The target is a putative GlcG protein from Sphingomonadales.

Target sequence: MEVIKPRATITGAVAARMLARVYEQAEADGKAVFVSVVDGSGQLMGMLSHENAAPICRQISQDKAYTACVTGRRTALWRDYVLSCPEEERHLMLSQPRYIAAGGGSPIVVDGMVVGGIGVSGASQQDDEDLAELGVKVALGA

Starting binder sequence: MMTDDEYSRRISDLLVRAFREGDEDALEELRELARSGRLTFRQLYIGAAMLDSEMAHIVDEVLAR

Predicted structure:
């Protein structure tokens, strides 16, 4: 019986490239965002911030990255699930700390393993989601 | 008189209408509730995350008071 298991995670170099590329794309699109990247354990590796993004979006971008990493699912899918629940259950699910029911968080998956997550906040949920997915493509070599 | 539970369900309904249905009246009601200090921190946070940049800025102004 194994006492420990190795766990893969993204590298700092990849995280840096993701942050830069996504920030540059958002700015080119005229969007003021926070971008956060977490490692395979959900720990923050880095963040970039636009000076015109609302300060609350800092924490939101980190929670999106965390939620995506921990659940292994895009946060838009978590949102859609929550919004489909009966009103009583929806209230309880929306109250969960650290888990955020808003699009813009994407897991980084390599060979079926979640090795990190990225979160974007400051634009529309759809824009945030598109930017987060761009970050995943960058991480995977696109 | 609305209980805390009933109020929370009303806010949840407004969020769904504002986001999923594009209901502008629900969105403006949420903005006014935020400005008047009638949303909990968690409701403000969810609103900032789910809605638009104007809502996010309103939330930050309220939290900075």
């Amino acid at each position: 019986m194994e006492v420990i298991k190795p766990r893969a995670t993204i590298t700092g170099a990849v995280a840096a490239r993701m942050l830069a590329r996504v920030y540059e794309q958002a700015e080119a699109d005229g969007k003021a965002v926070f971008v956060s990247v977490v490692d395979g354990s959900g720990q923050l590796m880095g963040m970039l911030s636009h000076e015109n993004a609302a300060p609350i979006c800092r924490q939101i971008s980190q929670d999106k990255a965390y939620t995506a990493c921990v659940t292994g699912r895009r946060t838009a899918l978590w949102r859609d699930y929550v919004l489909s629940c009966p009103e009583e259950e929806r209230h309880l699910m929306l109250s969960q700390p650290r888990y955020i029911a808003a699009g813009g968080g994407s897991p980084i998956v390599v060979d079926g393993m979640v090795v990190g997550g990225i979160g974007v906040s400051g634009a529309s949920q759809q824009d945030d989601e598109d930017l987060a997915e761009l970050g995943v493509k960058v991480a995977l070599g696109a | 008189m609305m209980t805390d539970d009933e109020y929370s369900r009303r806010i949840s309904d407004l969020l769904v209408r504002a986001f999923r249905e594009g209901d502008e009246d629900a969105l403006e009601e949420l903005r006014e509730l935020a400005r008047s200090g009638r949303l909990t921190f968690r409701q403000l946070y969810i609103g900032a995350a789910m809605l638009d940049s104007e809502m996010a800025h309103i939330v930050d102004e309220v939290l900075a008071r």

Every structure and binding effect described here is inferred by computation, and none has been observed in an experiment.

Is R to H at position 42 predicted to strengthen or weaken binding? It is predicted to weaken it. R42, in the binder's third helix, hydrogen-bonds to the backbone of target L94, Q96 and Y99, a job that suits a long side chain rich in hydrogen-bond donors. Histidine is shorter and may not make up for those bonds in this setting, though the variant cannot be placed reliably enough to tell. The starting design remains the running best.

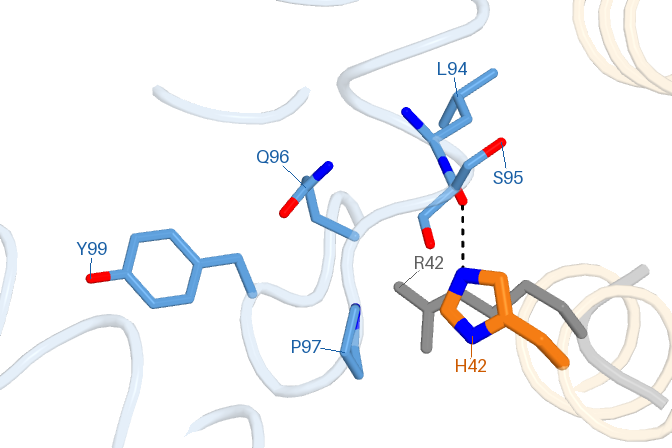
R to H at binder position 42 near target L94, Q96 and Y99, with the old side chain gray, the new one orange and target residues blue. The close-ups each come from a single predicted structure, whose polar contacts are dashed; the text counts only contacts that most of the models share.

Suppose the running best acquires F to Q at position 19: which way would binding move? Upward, the prediction says. F19, in the first helix, lies against target R79, L83 and Q125. Glutamine keeps the contacts with R79 and L83 and hydrogen-bonds to Q125, so its amide probably suits this partly polar patch better than a plain aromatic ring. Binder R9 also gains a salt bridge with target E87. This candidate becomes the running best.

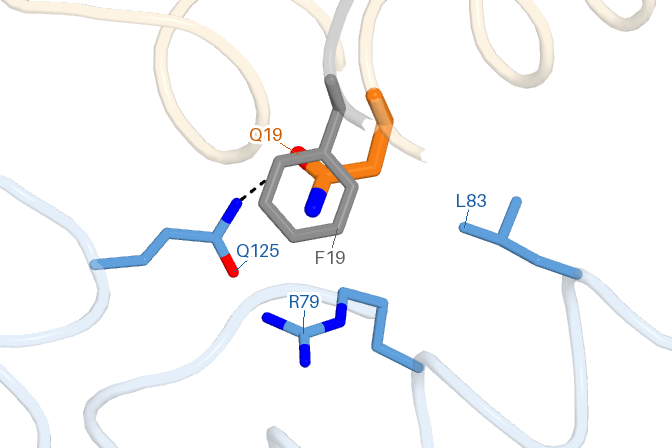
F to Q at binder position 19, with target R79, L83 and Q125.

What is the effect of S to F at position 8, R to I at 20, Y to V at 45 and A to V at 49? Strongly negative, by prediction, and no dependable complex emerges. Binder Y45 nestles among target I56, Q59, I60 and I100 and hydrogen-bonds to D63, which valine's side chain cannot do. Isoleucine likewise cannot supply binder R20's bond to the backbone of target L83. Either loss could matter, as could the added bulk at 8 and 49.

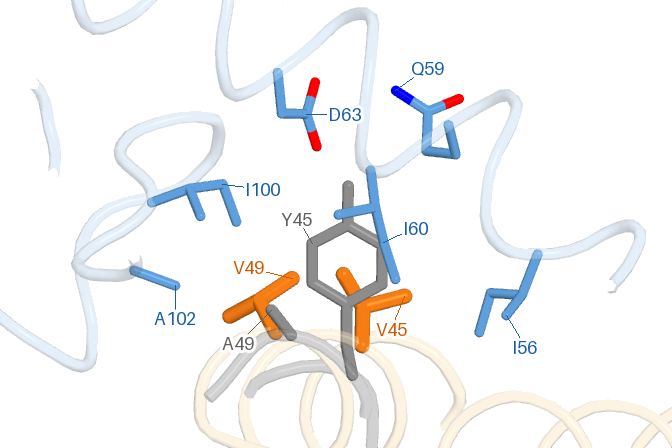
Y to V at binder position 45 and A to V at 49, with target I56, Q59, I60, D63 and I100.

Is it harmful or helpful to combine Q to H at position 19, R to S at 20, R to K at 42 and M to V at 50? Very harmful to predicted binding. All four binder residues make hydrogen bonds to the target, and M50 also rests against target L83 and A101. With so much disturbed at once and no trustworthy placement, no single change can be blamed.

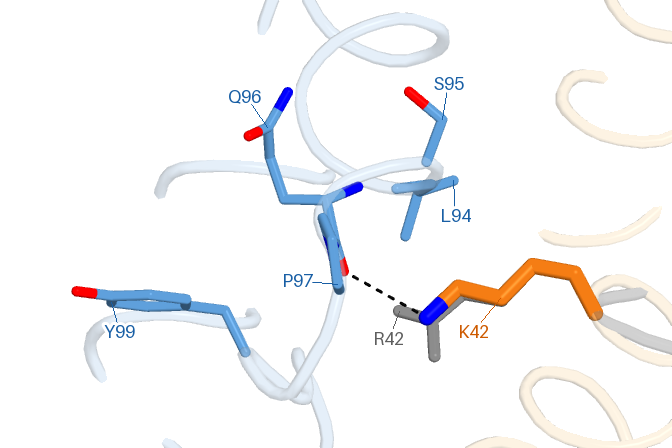
R to K at binder position 42, with target L94, Q96 and Y99.

Are S to D at position 8 and H to F at 57 predicted to strengthen or weaken binding? They are predicted to strengthen it. Binder S8 only grazes target H91, whereas aspartate makes fuller contact. In the fourth helix, phenylalanine sits against target A54 as histidine did, and a nonpolar ring may be a better partner for that methyl group. The credit cannot be divided, and both changes enter the running best.

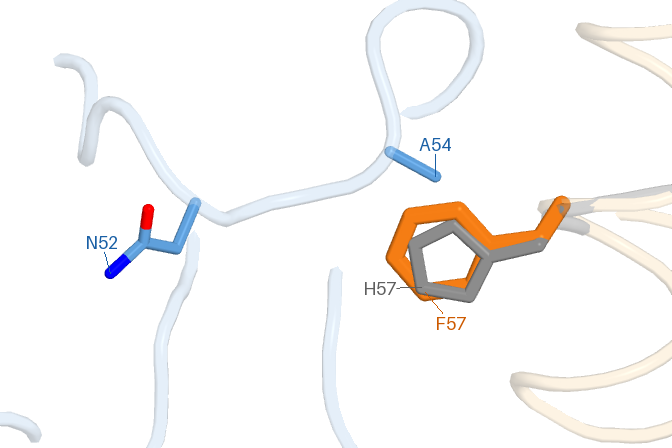
H to F at binder position 57, with target N52 and A54.

If the running best takes on D to N at position 4 and R to H at 42, where would binding go? Sharply downward, most likely. Binder position 4 has no lasting contact with the target in either form. H42 bonds to the backbone of target L94 and S95 but lacks arginine's bonds to Q96 and Y99, and binder M50 loses touch with target A101. These losses may contribute to the drop.

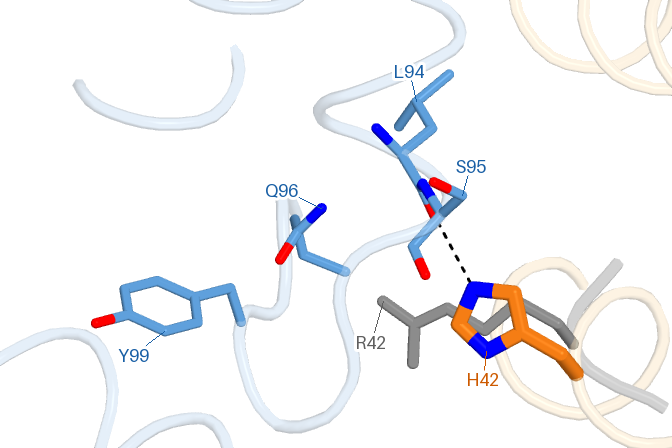
R to H at binder position 42, with target L94, S95, Q96 and Y99.

What is the predicted effect of V to A at position 62? Neutral. Neither side chain at this spot in the binder's fourth helix engages the target consistently, so trimming it presumably costs the interface little. The running best keeps V62.

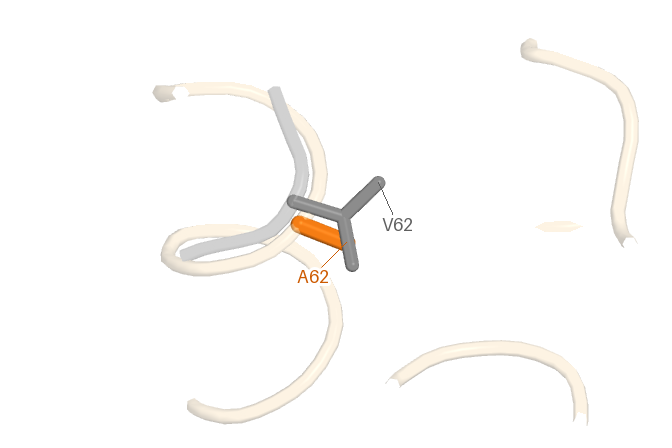
V to A at binder position 62, with no target residue near enough to show.

Do L to E at position 15, R to E at 42, A to I at 49 and A to V at 56 harm or help? They do serious harm in the prediction, leaving the binder's position uncertain. Glutamate cannot donate hydrogen bonds to the target backbone as binder R42 does, and at 15 it puts a charge near target L94. Larger side chains at binder 49 and 56 might also crowd the interface. These remain possibilities, since none is isolated.

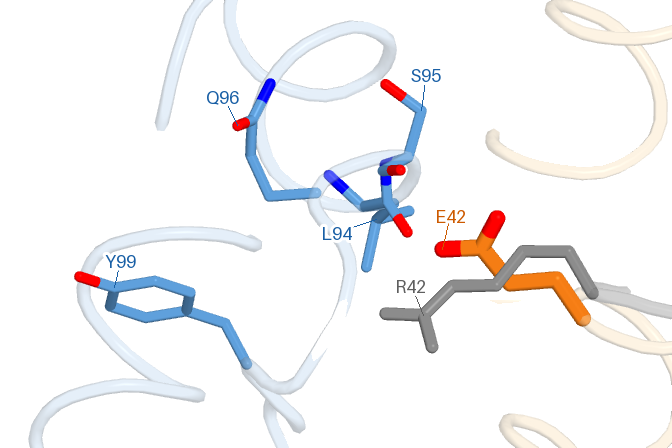
R to E at binder position 42, overlaid on the earlier design's pose, with target L94, S95, Q96 and Y99.

Should R to H at position 42 with S to P at 53 strengthen or weaken binding? The pair is predicted to weaken it greatly. Binder H42 bonds to the backbone of target L94 and touches S95 and P97, while P53 meets target A123. Binder R9 gains a salt bridge with target E88, but binder S12, I46 and M50 lose their respective contacts with target R90, L94 and A101. The gains apparently do not offset the losses.

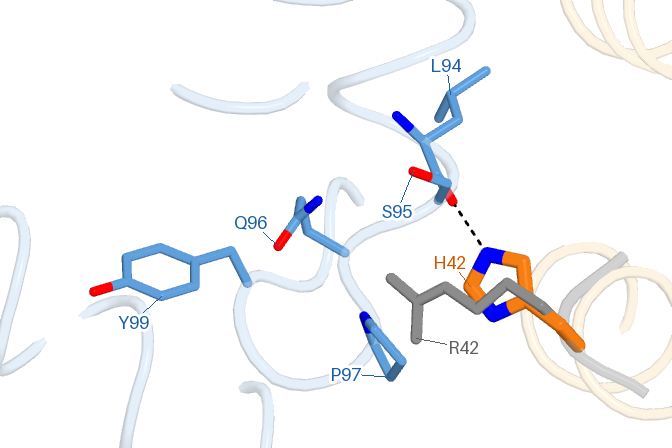
R to H at binder position 42, with target L94, S95 and P97.

Give the running best Q to H at position 19, and which way would binding move? Far downward, according to the model. Histidine hydrogen-bonds to both target R79 and Q125, but gives up glutamine's contact with L83. Extra hydrogen bonding is evidently no guarantee. This site may need a flexible side chain that reaches Q125 while still lying against the leucine.

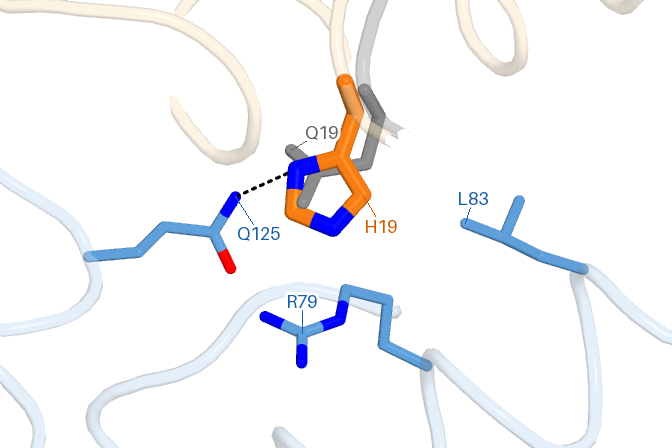
Q to H at binder position 19, with target R79, L83 and Q125.

What is the effect of R to H at position 42 together with V to A at 62? Strongly negative, as computed. Binder A62 stays clear of the target, and H42 keeps the backbone bond to target L94 but not those to Q96 and Y99. The first helix also changes partners: binder R9 and S12 leave target E87 and R90 for H91, which binder D8 lets go. Since A62 alone is neutral, suspicion falls on H42 or the combination.

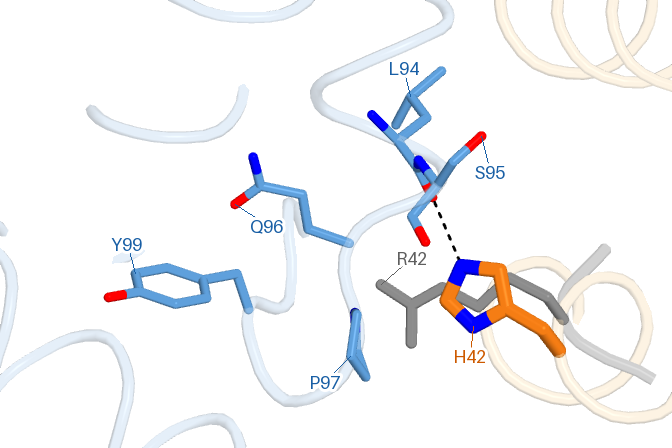
R to H at binder position 42, with target L94, S95, Q96 and Y99.

Is R to H at position 42, by itself, harmful or helpful to the present running best? Harmful, the model suggests, though less so than in the paired candidates. Histidine again holds target L94 and touches S95 without bonding to Q96 or Y99. Binder R9 picks up target H91, while binder S12 and M50 lose target R90 and A101. In these surroundings, arginine appears to serve better.

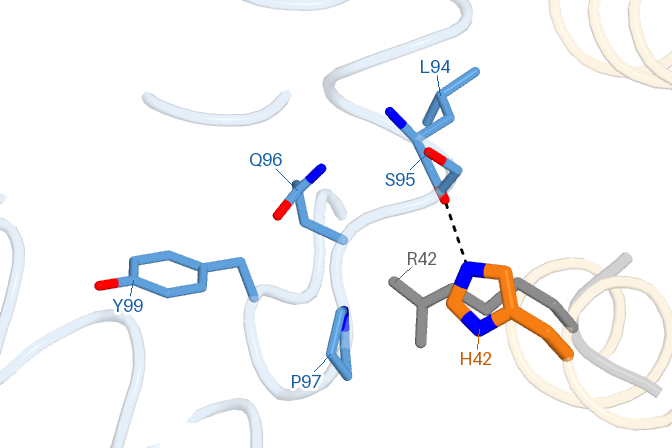
R to H at binder position 42, with target L94, S95, Q96 and Y99.

Are Q to K at position 19, A to L at 49, F to M at 57 and L to F at 63 predicted to strengthen or weaken binding? To weaken it severely, with no convincing bound arrangement. Lysine would bring a positive charge next to target R79, and leucine may overfill the space binder A49 occupies against target I60 and I100. The changes at binder 57 and 63, near target A54 and I56, may contribute too.

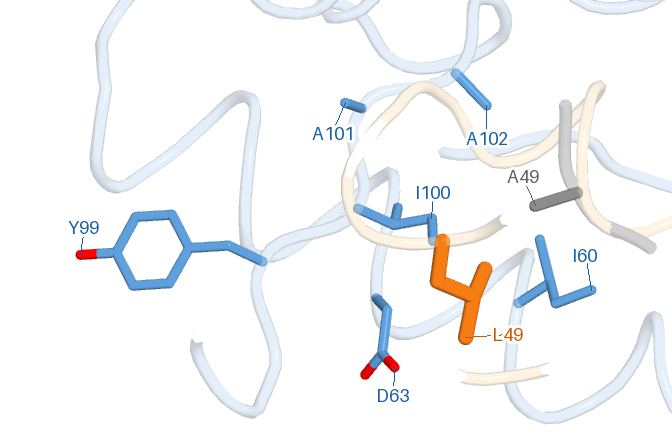
A to L at binder position 49, overlaid on the earlier design's pose, with target I60, I100 and A102.

Imagine the running best with M to E at position 50: where does binding go? Steeply down, in all likelihood, and the model cannot settle on a complex. Binder M50 lies against target L83 and A101, and its backbone hydrogen-bonds to Q125. Glutamate has the same backbone, so the probable trouble is a charge forced into a nonpolar site.

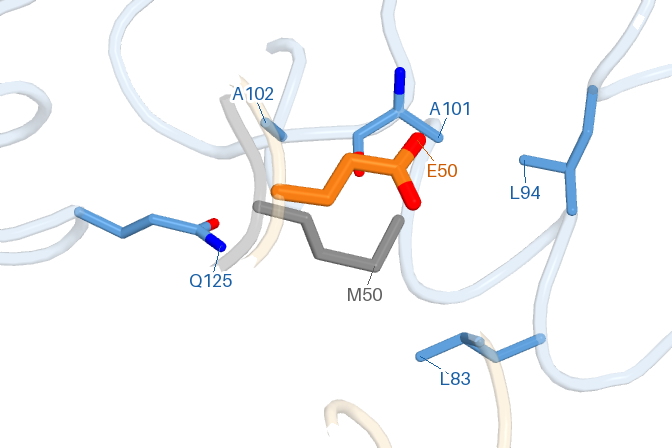
M to E at binder position 50, with target L83, L94, A101 and Q125.

What do Q to L at position 19, Y to M at 45, A to L at 49 and D to W at 60 do to binding? Their predicted effect is strongly negative, with no credible placement. The changes remove polar groups that bond to target Q125, D63 and the backbone of I56, and they enlarge binder 49. The individual costs are unknown, but making the interface greasier does not automatically improve it.

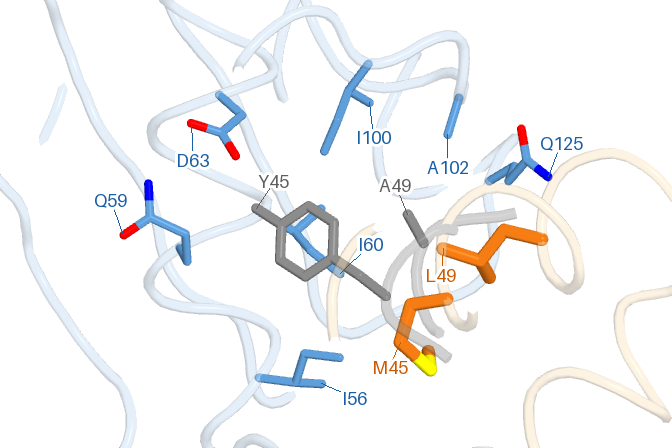
Y to M at binder position 45 and A to L at 49, with target I56, Q59, I60, D63 and I100.

Are R to E at position 9, D to E at 13, R to M at 20 and Y to H at 45 harmful or helpful? Neither, apparently, as predicted binding holds about level. Binder H45 keeps the hydrogen bond to target D63 and the contact with Q59 and I60, though it loses the backbone bonds and its reach to I56 and I100. Binder M20 still touches target L83 without bonding to it. Binder E9 touches target H91 but sits by the like-charged E87, and binder 13 loses its salt bridge with target R90. The contacts do not explain why these losses are tolerated, and the running best is unchanged.

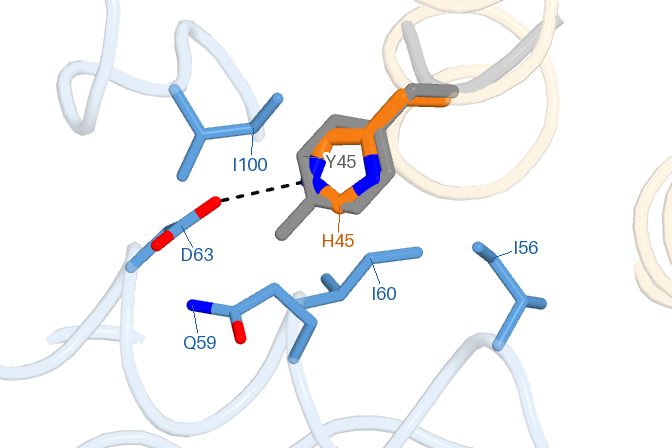
Y to H at binder position 45, with target I56, Q59, I60, D63 and I100.

Are D to E at position 13, R to K at 31, F to E at 41 and R to H at 42 predicted to strengthen or weaken binding? They are predicted to strengthen it greatly. Binder E13 keeps the salt bridge with target R90 and now touches E87, despite their like charges. Binder R9 forms a salt bridge with target E88, and R9 and S12 engage target H91, while their earlier contacts and that of binder D8 drop away. Binder K31 and E41 make no persistent target contact, and H42 holds target L94 and S95 much as in the weaker candidates. Similar rearrangements appeared there too, so the contacts leave the size of the gain unexplained. What a change does can depend on its companions, and all four pass into the running best.

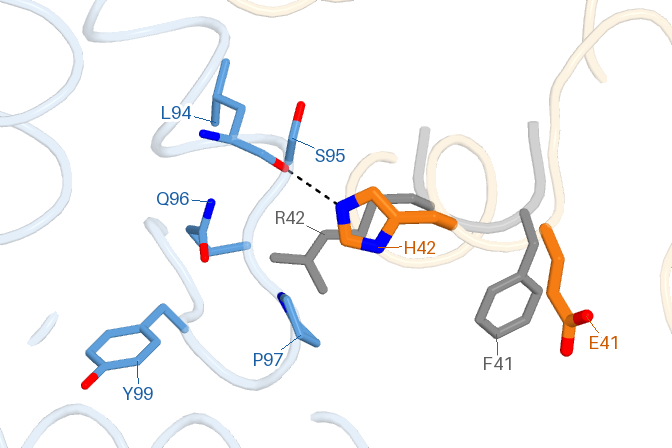
R to H at binder position 42 and F to E at 41, with target L94, S95, Q96, P97 and Y99.

That candidate is the best overall, with a confidently modelled interface and predicted binding far stronger than the starting design's.

Final binder sequence: MMTDDEYDRRISELLVRAQREGDEDALEELKELARSGRLTEHQLYIGAAMLDSEMAFIVDEVLAR

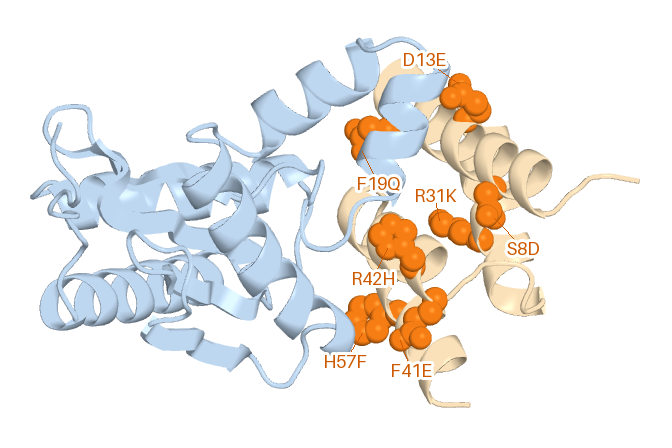
The whole final complex, with the target pale blue, the binder pale orange and side chains that differ from the start as orange spheres.

What, then, does this target want from a binder? In the third helix, the predictions favor a ring at 45 that can hydrogen-bond to target D63, a small alanine at 49 against target I60 and I100, and a nonpolar methionine at 50. Binder I46 and A48 cover target L94 and I56. Position 42 bonds to the backbone of target L94, with arginine preferred except where histidine comes with E13, K31 and E41.

In the first helix, the predictions favor glutamine at 19, touching target L83 and bonding to Q125. Binder R9, S12 and E13 supply polar partners for target E88, H91 and R90, although position 9 seems tolerant, and binder V16 and R20 lie against target L83. In the fourth helix, binder F57 covers target A54 and binder D60 bonds to the backbone of target I56.

The predictions argue against histidine at 19 and glutamate at 50. They also discourage enlarging 49 or putting valine or methionine at 45, though those changes appear only alongside others.